Researcher: The binder covers a largely helical surface of the sulfurtransferase TusA, where hydrophobic side chains lie among charged ones.

The target sequence is MTPSISDTTIQHHLDTQGLICPEPVMMLHRTIRKADAGEVIEILATDPATTRDIPNFCRHLGHTLVHQETLAENVDLNIDPDEIRVAGDDNAPTSATLYRYLVKKKNA

The starting minibinder, our first baseline, is PSLKEMLEERIKIAEGMSFKEAARFLNEVFRQAYNLFLKMPPSEEAEEEFEDMEREFRRAKRLLREKRREAKKNQ

Folding the sequences together gives this model.
């Protein structure tokens, strides 16, 4: 039986809700460079492309995708109309599916 | 040419665009840059290229913020 993911210690928390790839993976990469080996990063994301991009990122760089789940559907996004999003060109949706990932930084 | 050099050139092209045009153009540029990064073999060089891409992304956001501010002022 696989141990419960709720027992995993999380050292870093990334909230990328409302952001569009590649920005979430770029933020994840920066966090991983600052993290110690074996540390776990939690990522919240609403762009469905992250369901492909985060696993690909982990596989490409050798990190471990410890957990991936859909937390909720139709989550209201708090969109600041003055915020700049390079990937968000015009009318971003006001609700989205919320995804959660746990990524563990590789050893050396 | 490096991802950094390509991105610098694209950001300079975007300087001549309206806010909405630049946002759409740079979104596509950075999606393509990420896909090129994924084709690199894993290495410290690949990680350095990704950090350069992230730095250029912050420059792009700064440019877009300036363009939005200018568009609002000139309304």
């Amino acid at each position: 039986m696989t141990p419960s993911i709720s027992d995993t210690t999380i050292q870093h928390h990334l909230d990328t809700q409302g952001l569009i790839c590649p920005e979430p993976v770029m933020m994840l990469h920066r966090t991983i460079r600052k993290a110690d080996a074996g540390e776990v990063i939690e990522i919240l994301a609403t762009d469905p492309a992250t369901t492909r991009d985060i696993p690909n990122f982990c596989r490409h760089l050798g990190h471990t995708l410890v957990h991936q789940e859909t937390l909720a559907e139709n989550v209201d996004l708090n969109i600041d109309p003055d915020e700049i999003r390079v990937a968000g060109d015009d009318n971003a949706p006001t609700s989205a599916t919320l995804y959660r990932y746990l990524v563990k930084k590789k050893n050396a | 040419p490096s991802l950094k050099e390509m991105l610098e050139e694209r950001i300079k092209i975007a300087e001549g665009m309206s806010f909405k045009e630049a946002a759409r153009f740079l979104n596509e540029v950075f999606r393509q840059a990420y896909n090129l990064f994924l084709k690199m073999p894993p290495s410290e060089e690949a990680e350095e290229e990704f950090e350069d891409m992230e730095r250029e992304f912050r420059r792009a956001k700064r440019l877009l913020r300036e363009k939005r501010r200018e568009a609002k002022k000139n309304q």

How do they meet?

Modeller: Binder helices 2 and 3 cover target Pro22, Val25 and Met26, with salt bridges to target Glu23, Arg30 and Arg33. All structures and outcomes here are computed, with none confirmed by experiment. Mutations are always in the binder, and the partners they contact belong to the target.

Researcher: What does p.Leu26Tyr + p.Phe50Lys + p.Lys61His do?

Modeller: Predicted affinity falls sharply, and no reliable pose emerges. In helix 3, Phe50 covered target Val25, Met26 and His29, and Lys61 paired with Glu23; Leu26 in helix 2 only grazed Val86. Burying a charge and losing a salt bridge could both hurt.

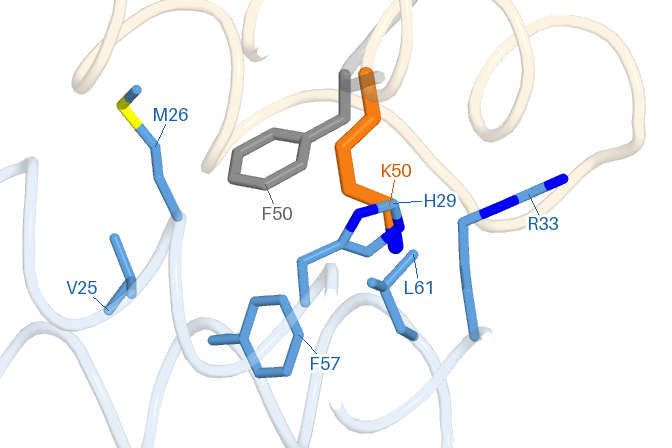
The p.Phe50Lys mutation, overlaid on the earlier pose near Val25, Met26 and His29, with the old side chain gray, the new orange and target residues blue. These views use one predicted model apiece and draw its polar contacts as dashes; only those that persist from model to model count as bonds in the text.

Researcher: And p.Phe57Ile + p.Arg68Gln, in helix 3?

Modeller: It underperforms in silico. The smaller Ile57 keeps target Met26 but loses Glu23 and Val86, while Gln68 gives up arginine's hydrogen bonds to the backbone of Pro81, Asp82 and Glu83. Either could contribute.

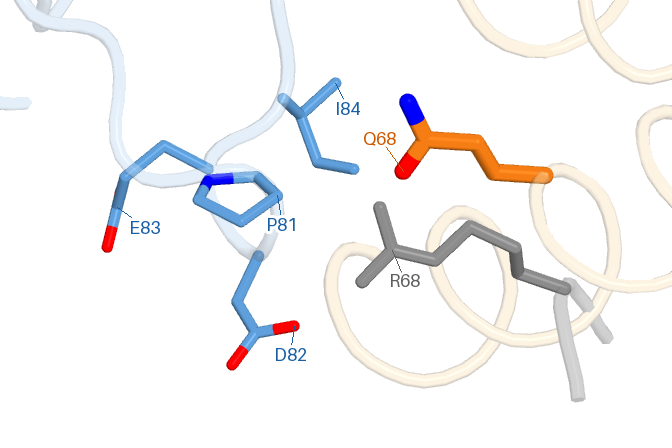
The p.Arg68Gln mutation beside target Pro81 to Ile84.

Researcher: What about p.Arg24Met + p.Leu64Phe + p.Arg65Leu?

Modeller: Predicted affinity holds roughly steady. Position 24 in helix 2 has no stable partner either way. In helix 3, Phe64 keeps target Ile84 but loses Val86, and Leu65 trades Ile84 for Asp82. The added hydrophobicity brings no evident benefit.

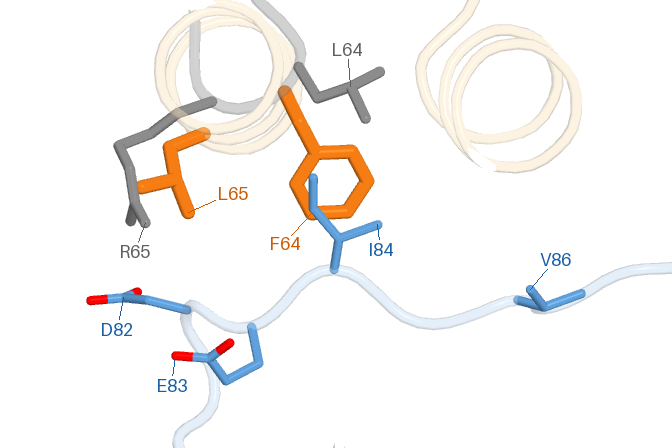
The p.Leu64Phe + p.Arg65Leu mutations near target Asp82, Ile84 and Val86.

Researcher: How does p.Phe50Ile + p.Arg58Val fare?

Modeller: About level with the baseline in silico. Ile50 retains only target His29, while Val58 removes a positive charge from helix 3 near target Arg30. Reduced repulsion may offset the lost packing.

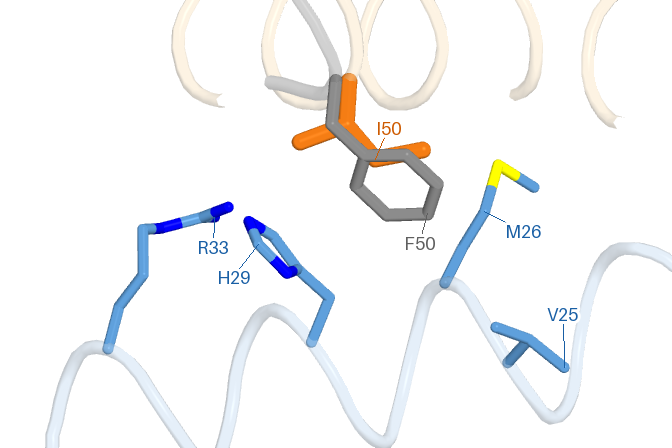
The p.Phe50Ile mutation facing target Val25, Met26 and His29.

Researcher: And p.Arg68Lys alone?

Modeller: Predicted affinity is essentially unchanged. Lysine still touches target Ile84 but lacks arginine's backbone hydrogen bonds, suggesting those are dispensable.

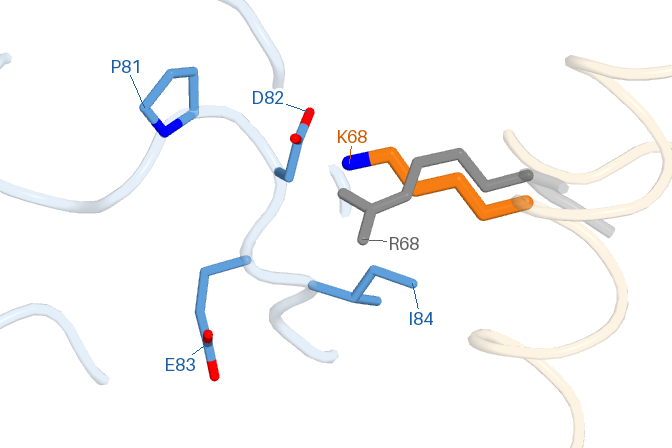
The p.Arg68Lys mutation beside target Pro81 to Ile84.

Researcher: What follows from p.Arg58Gly + p.Arg68Asn?

Modeller: It roughly ties in silico, so the starting design remains the baseline. Gly58 removes the charge near target Arg30, though glycine tends to destabilize helices. Asn68 merely brushes Pro81, again suggesting a tolerant position.

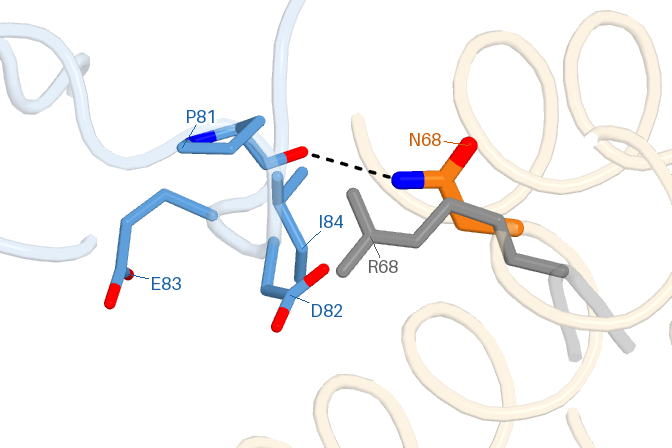
The p.Arg68Asn mutation beside target Pro81 to Ile84.

Researcher: What about p.Asn35Asp + p.Pro42Glu?

Modeller: Predicted affinity rises, and both mutations join the baseline. In the loop between helices 2 and 3, Pro42 rested on target His60; Glu42 instead meets Leu61 and forms a salt bridge with Lys106. Position 35 has no stable partner before or after. The bridge is a plausible cause, but it is not isolated, and packing also changes elsewhere.

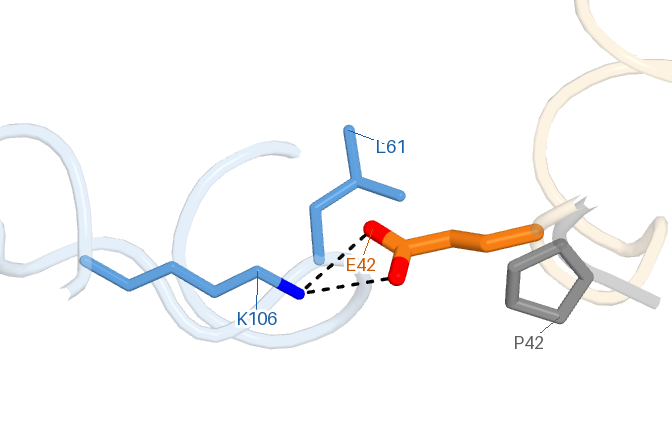
The p.Pro42Glu mutation near target Leu61 and Lys106, with the old binder overlaid on the new pose.

Researcher: And p.Ala23Lys + p.Glu42Trp?

Modeller: This pair underperforms badly in silico. Lys23, in helix 2, gains a salt bridge to target Asp90 and a hydrogen bond to the Gly88 backbone. Trp42 keeps Leu61 but cannot form the bridge to Lys106, a loss that may outweigh those gains.

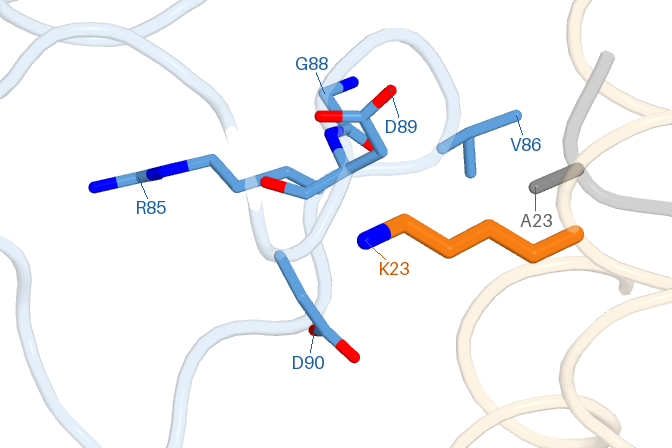
The p.Ala23Lys mutation near target Gly88 and Asp90.

Researcher: How about p.Lys20Phe + p.Phe50Leu + p.Glu54Tyr?

Modeller: Predicted affinity falls. Phe20, in helix 2, newly meets target Asp89 and Asp90, unpromising partners for a nonpolar ring. In helix 3, Leu50 and Tyr54 both lose Met26, and the salt bridge from position 54 to Arg30 disappears. Any of these could be responsible.

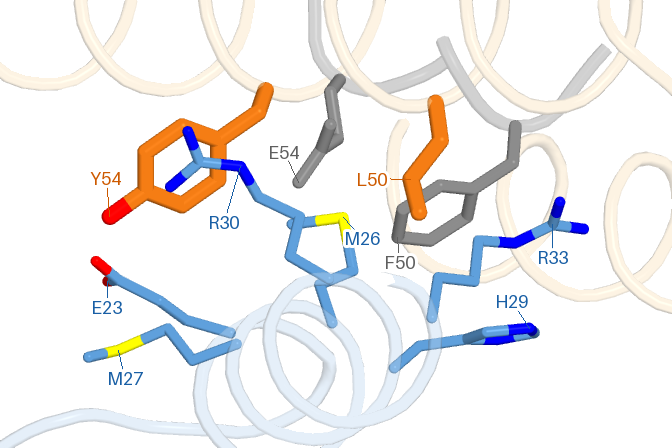
The p.Phe50Leu + p.Glu54Tyr mutations around target Met26, His29 and Arg30.

Researcher: What does p.Phe37Trp + p.Leu38Ile + p.Arg68Leu do?

Modeller: It outperforms the baseline in silico, and all three carry forward. In helix 2, Trp37 keeps target His29, while Ile38 adds Phe57 and Leu61 to the existing His60 contact. Leu68 only skims Asp82. Broader hydrophobic packing may explain the gain, as may a new hydrogen bond from binder Glu47 to target His29.

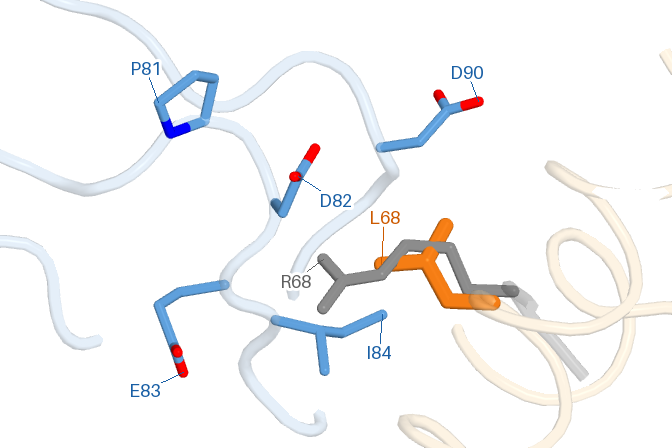
The p.Arg68Leu mutation beside target Pro81 to Ile84.

Researcher: And p.Phe19His + p.Phe30Leu + p.Glu42Phe?

Modeller: Predicted affinity falls steeply. In helix 2, His19 loses a faint contact with target Asp89, and Leu30 stays on Pro22. Phe42 keeps Leu61 but forfeits the Lys106 bridge, as tryptophan did. The pose also shifts, making blame hard to assign.

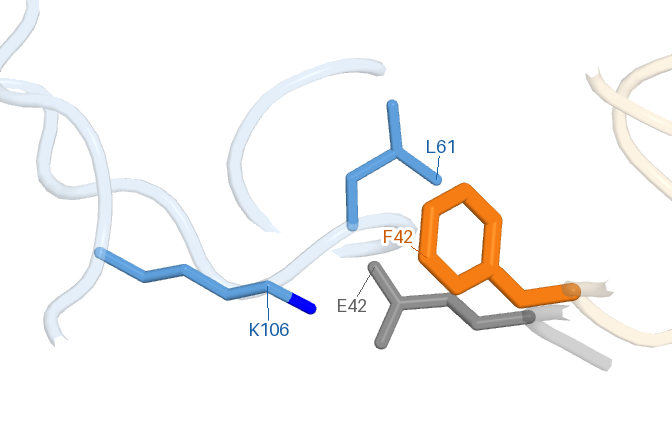
The p.Glu42Phe mutation near target Leu61 and Lys106.

Researcher: What about p.Tyr34Leu, in helix 2?

Modeller: Predicted affinity rises, giving a new baseline. Leucine keeps target Pro22 and Val25 and adds Asp53. Nearby, binder Arg31 reaches target Cys21, and binder Trp37 reaches target Phe57. A smaller side chain probably lets the helix settle more snugly.

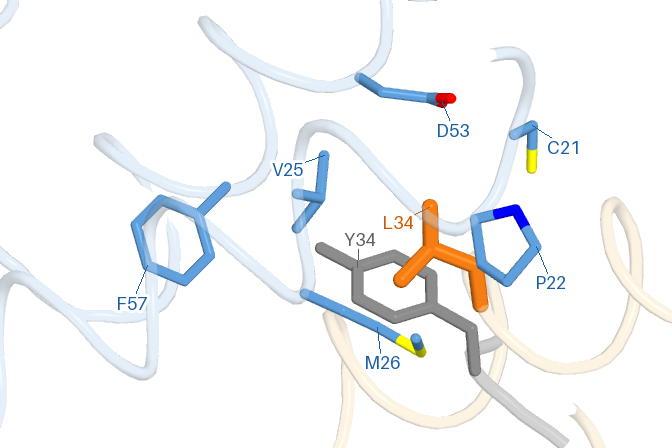
The p.Tyr34Leu mutation among target Pro22, Val25 and Asp53.

Researcher: And p.Leu34Tyr + p.Ile38Leu?

Modeller: In silico, it underperforms by a wide margin. Tyr34 loses target Asp53, and the contacts with target Cys21 and Lys106 vanish. Leu38 keeps its packing and adds a hydrogen bond from its backbone to His60. The previous trial implicates tyrosine, though Leu38 may contribute.

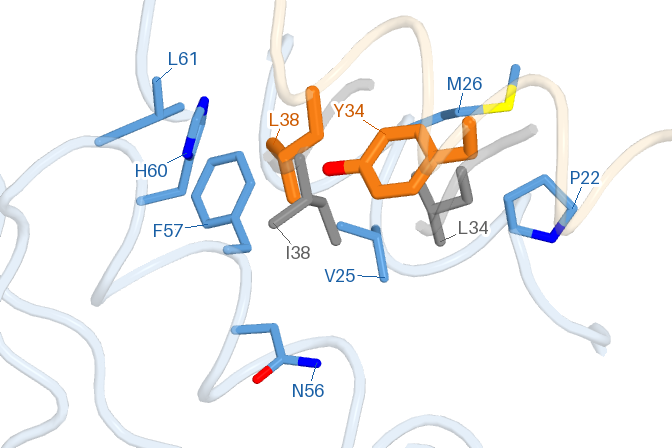
The p.Leu34Tyr + p.Ile38Leu mutations near target Pro22, Val25, Phe57 and His60.

Researcher: How does p.Trp37Tyr fare?

Modeller: Predicted affinity falls. Tryptophan spanned target His29, Phe57 and Leu61; tyrosine holds only His29. Its new hydrogen bond there apparently cannot replace the larger ring's hydrophobic coverage.

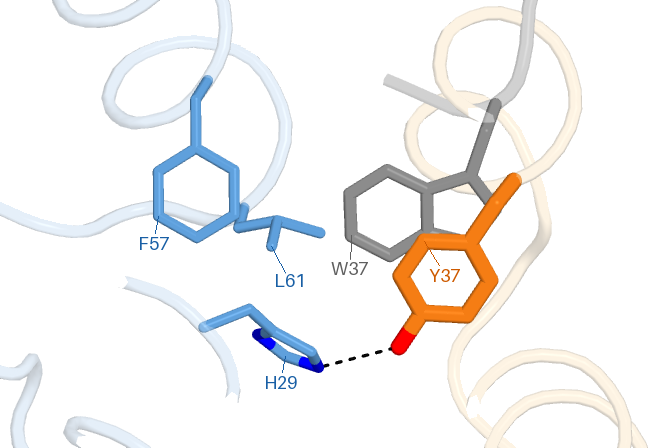
The p.Trp37Tyr mutation facing target His29, Phe57 and Leu61.

Researcher: What about p.Ala23Leu + p.Arg24Gln?

Modeller: Predicted affinity barely moves, and the baseline stands. Leu23 touches target Gly88 just as alanine does in this baseline, and position 24 still lacks a stable partner.

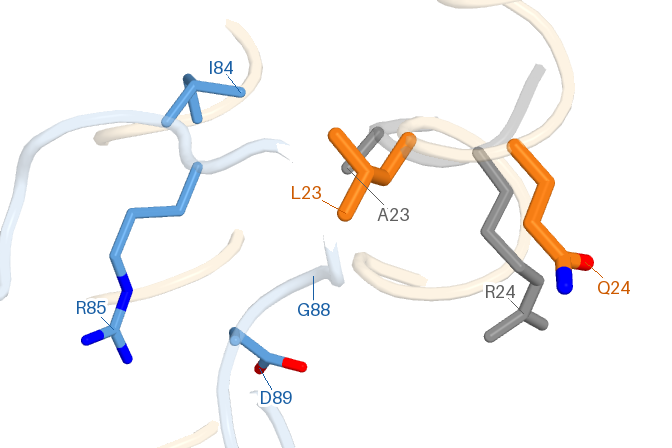
The p.Ala23Leu + p.Arg24Gln mutations near target Arg85 and Gly88.

Researcher: And p.Phe30Tyr + p.Asp35Glu + p.Lys39Arg, all in helix 2?

Modeller: It strongly underperforms in silico. Tyr30 stays on target Pro22, Glu35 gains a salt bridge to Arg52, and Arg39 engages His60, although binder Phe57 loses target Met26. These contacts do not readily explain so large a drop; burying tyrosine's hydroxyl is one possibility.

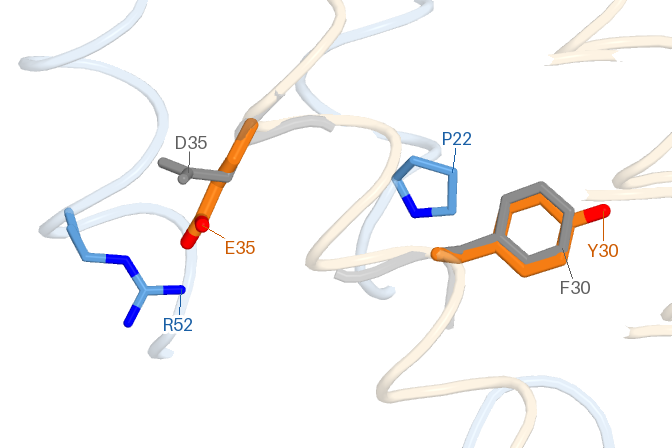
The p.Phe30Tyr + p.Asp35Glu mutations beside target Pro22 and Arg52.

Researcher: What does p.Phe19Tyr + p.Arg31Ile do?

Modeller: Predicted affinity falls a long way. Tyr19 loses the contact with target Arg85, while Ile31 keeps Cys21 and adds Pro22. The pose shifts and binder Ile38 leaves target Phe57, suggesting that helix 2 sits less well.

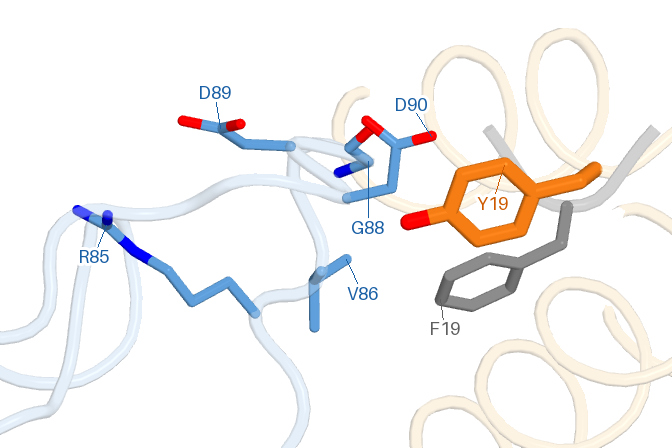
The p.Phe19Tyr mutation near target Arg85 and Asp89.

Researcher: Which design comes out best?

Modeller: The one carrying p.Tyr34Leu + p.Asn35Asp + p.Phe37Trp + p.Leu38Ile + p.Pro42Glu + p.Arg68Leu, which far outperforms the start in silico.

Its sequence is PSLKEMLEERIKIAEGMSFKEAARFLNEVFRQALDLWIKMPESEEAEEEFEDMEREFRRAKRLLREKLREAKKNQ

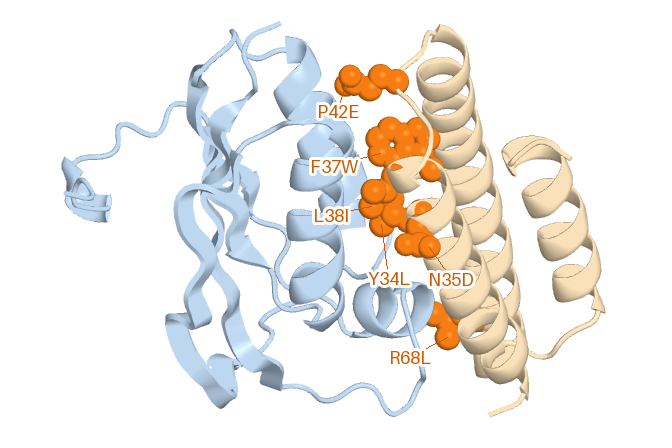
The final complex, with the target pale blue, the binder pale orange and side chains that differ from the start as orange spheres.

Researcher: So what does this target want from a binder?

Modeller: The predictions favor well-fitted hydrophobic side chains on helix 2: a compact leucine at 34 against target Pro22 and Val25, and a broad tryptophan at 37 across target His29, Phe57 and Leu61. Single mutations support both.

Combined mutations point less firmly to keeping binder Phe19, Phe30 and Ile38, along with binder Phe50 and Phe57 over target Met26. They also favor complementary charges, with binder Glu42, Glu54 and Lys61 facing target Lys106, Arg30 and Glu23, respectively. Binder positions 24, 58 and 68 appear tolerant.

The predictions argue against tyrosine at binder position 34 or 37 and, more tentatively, against lysine at 50 or an aromatic ring in place of Glu42.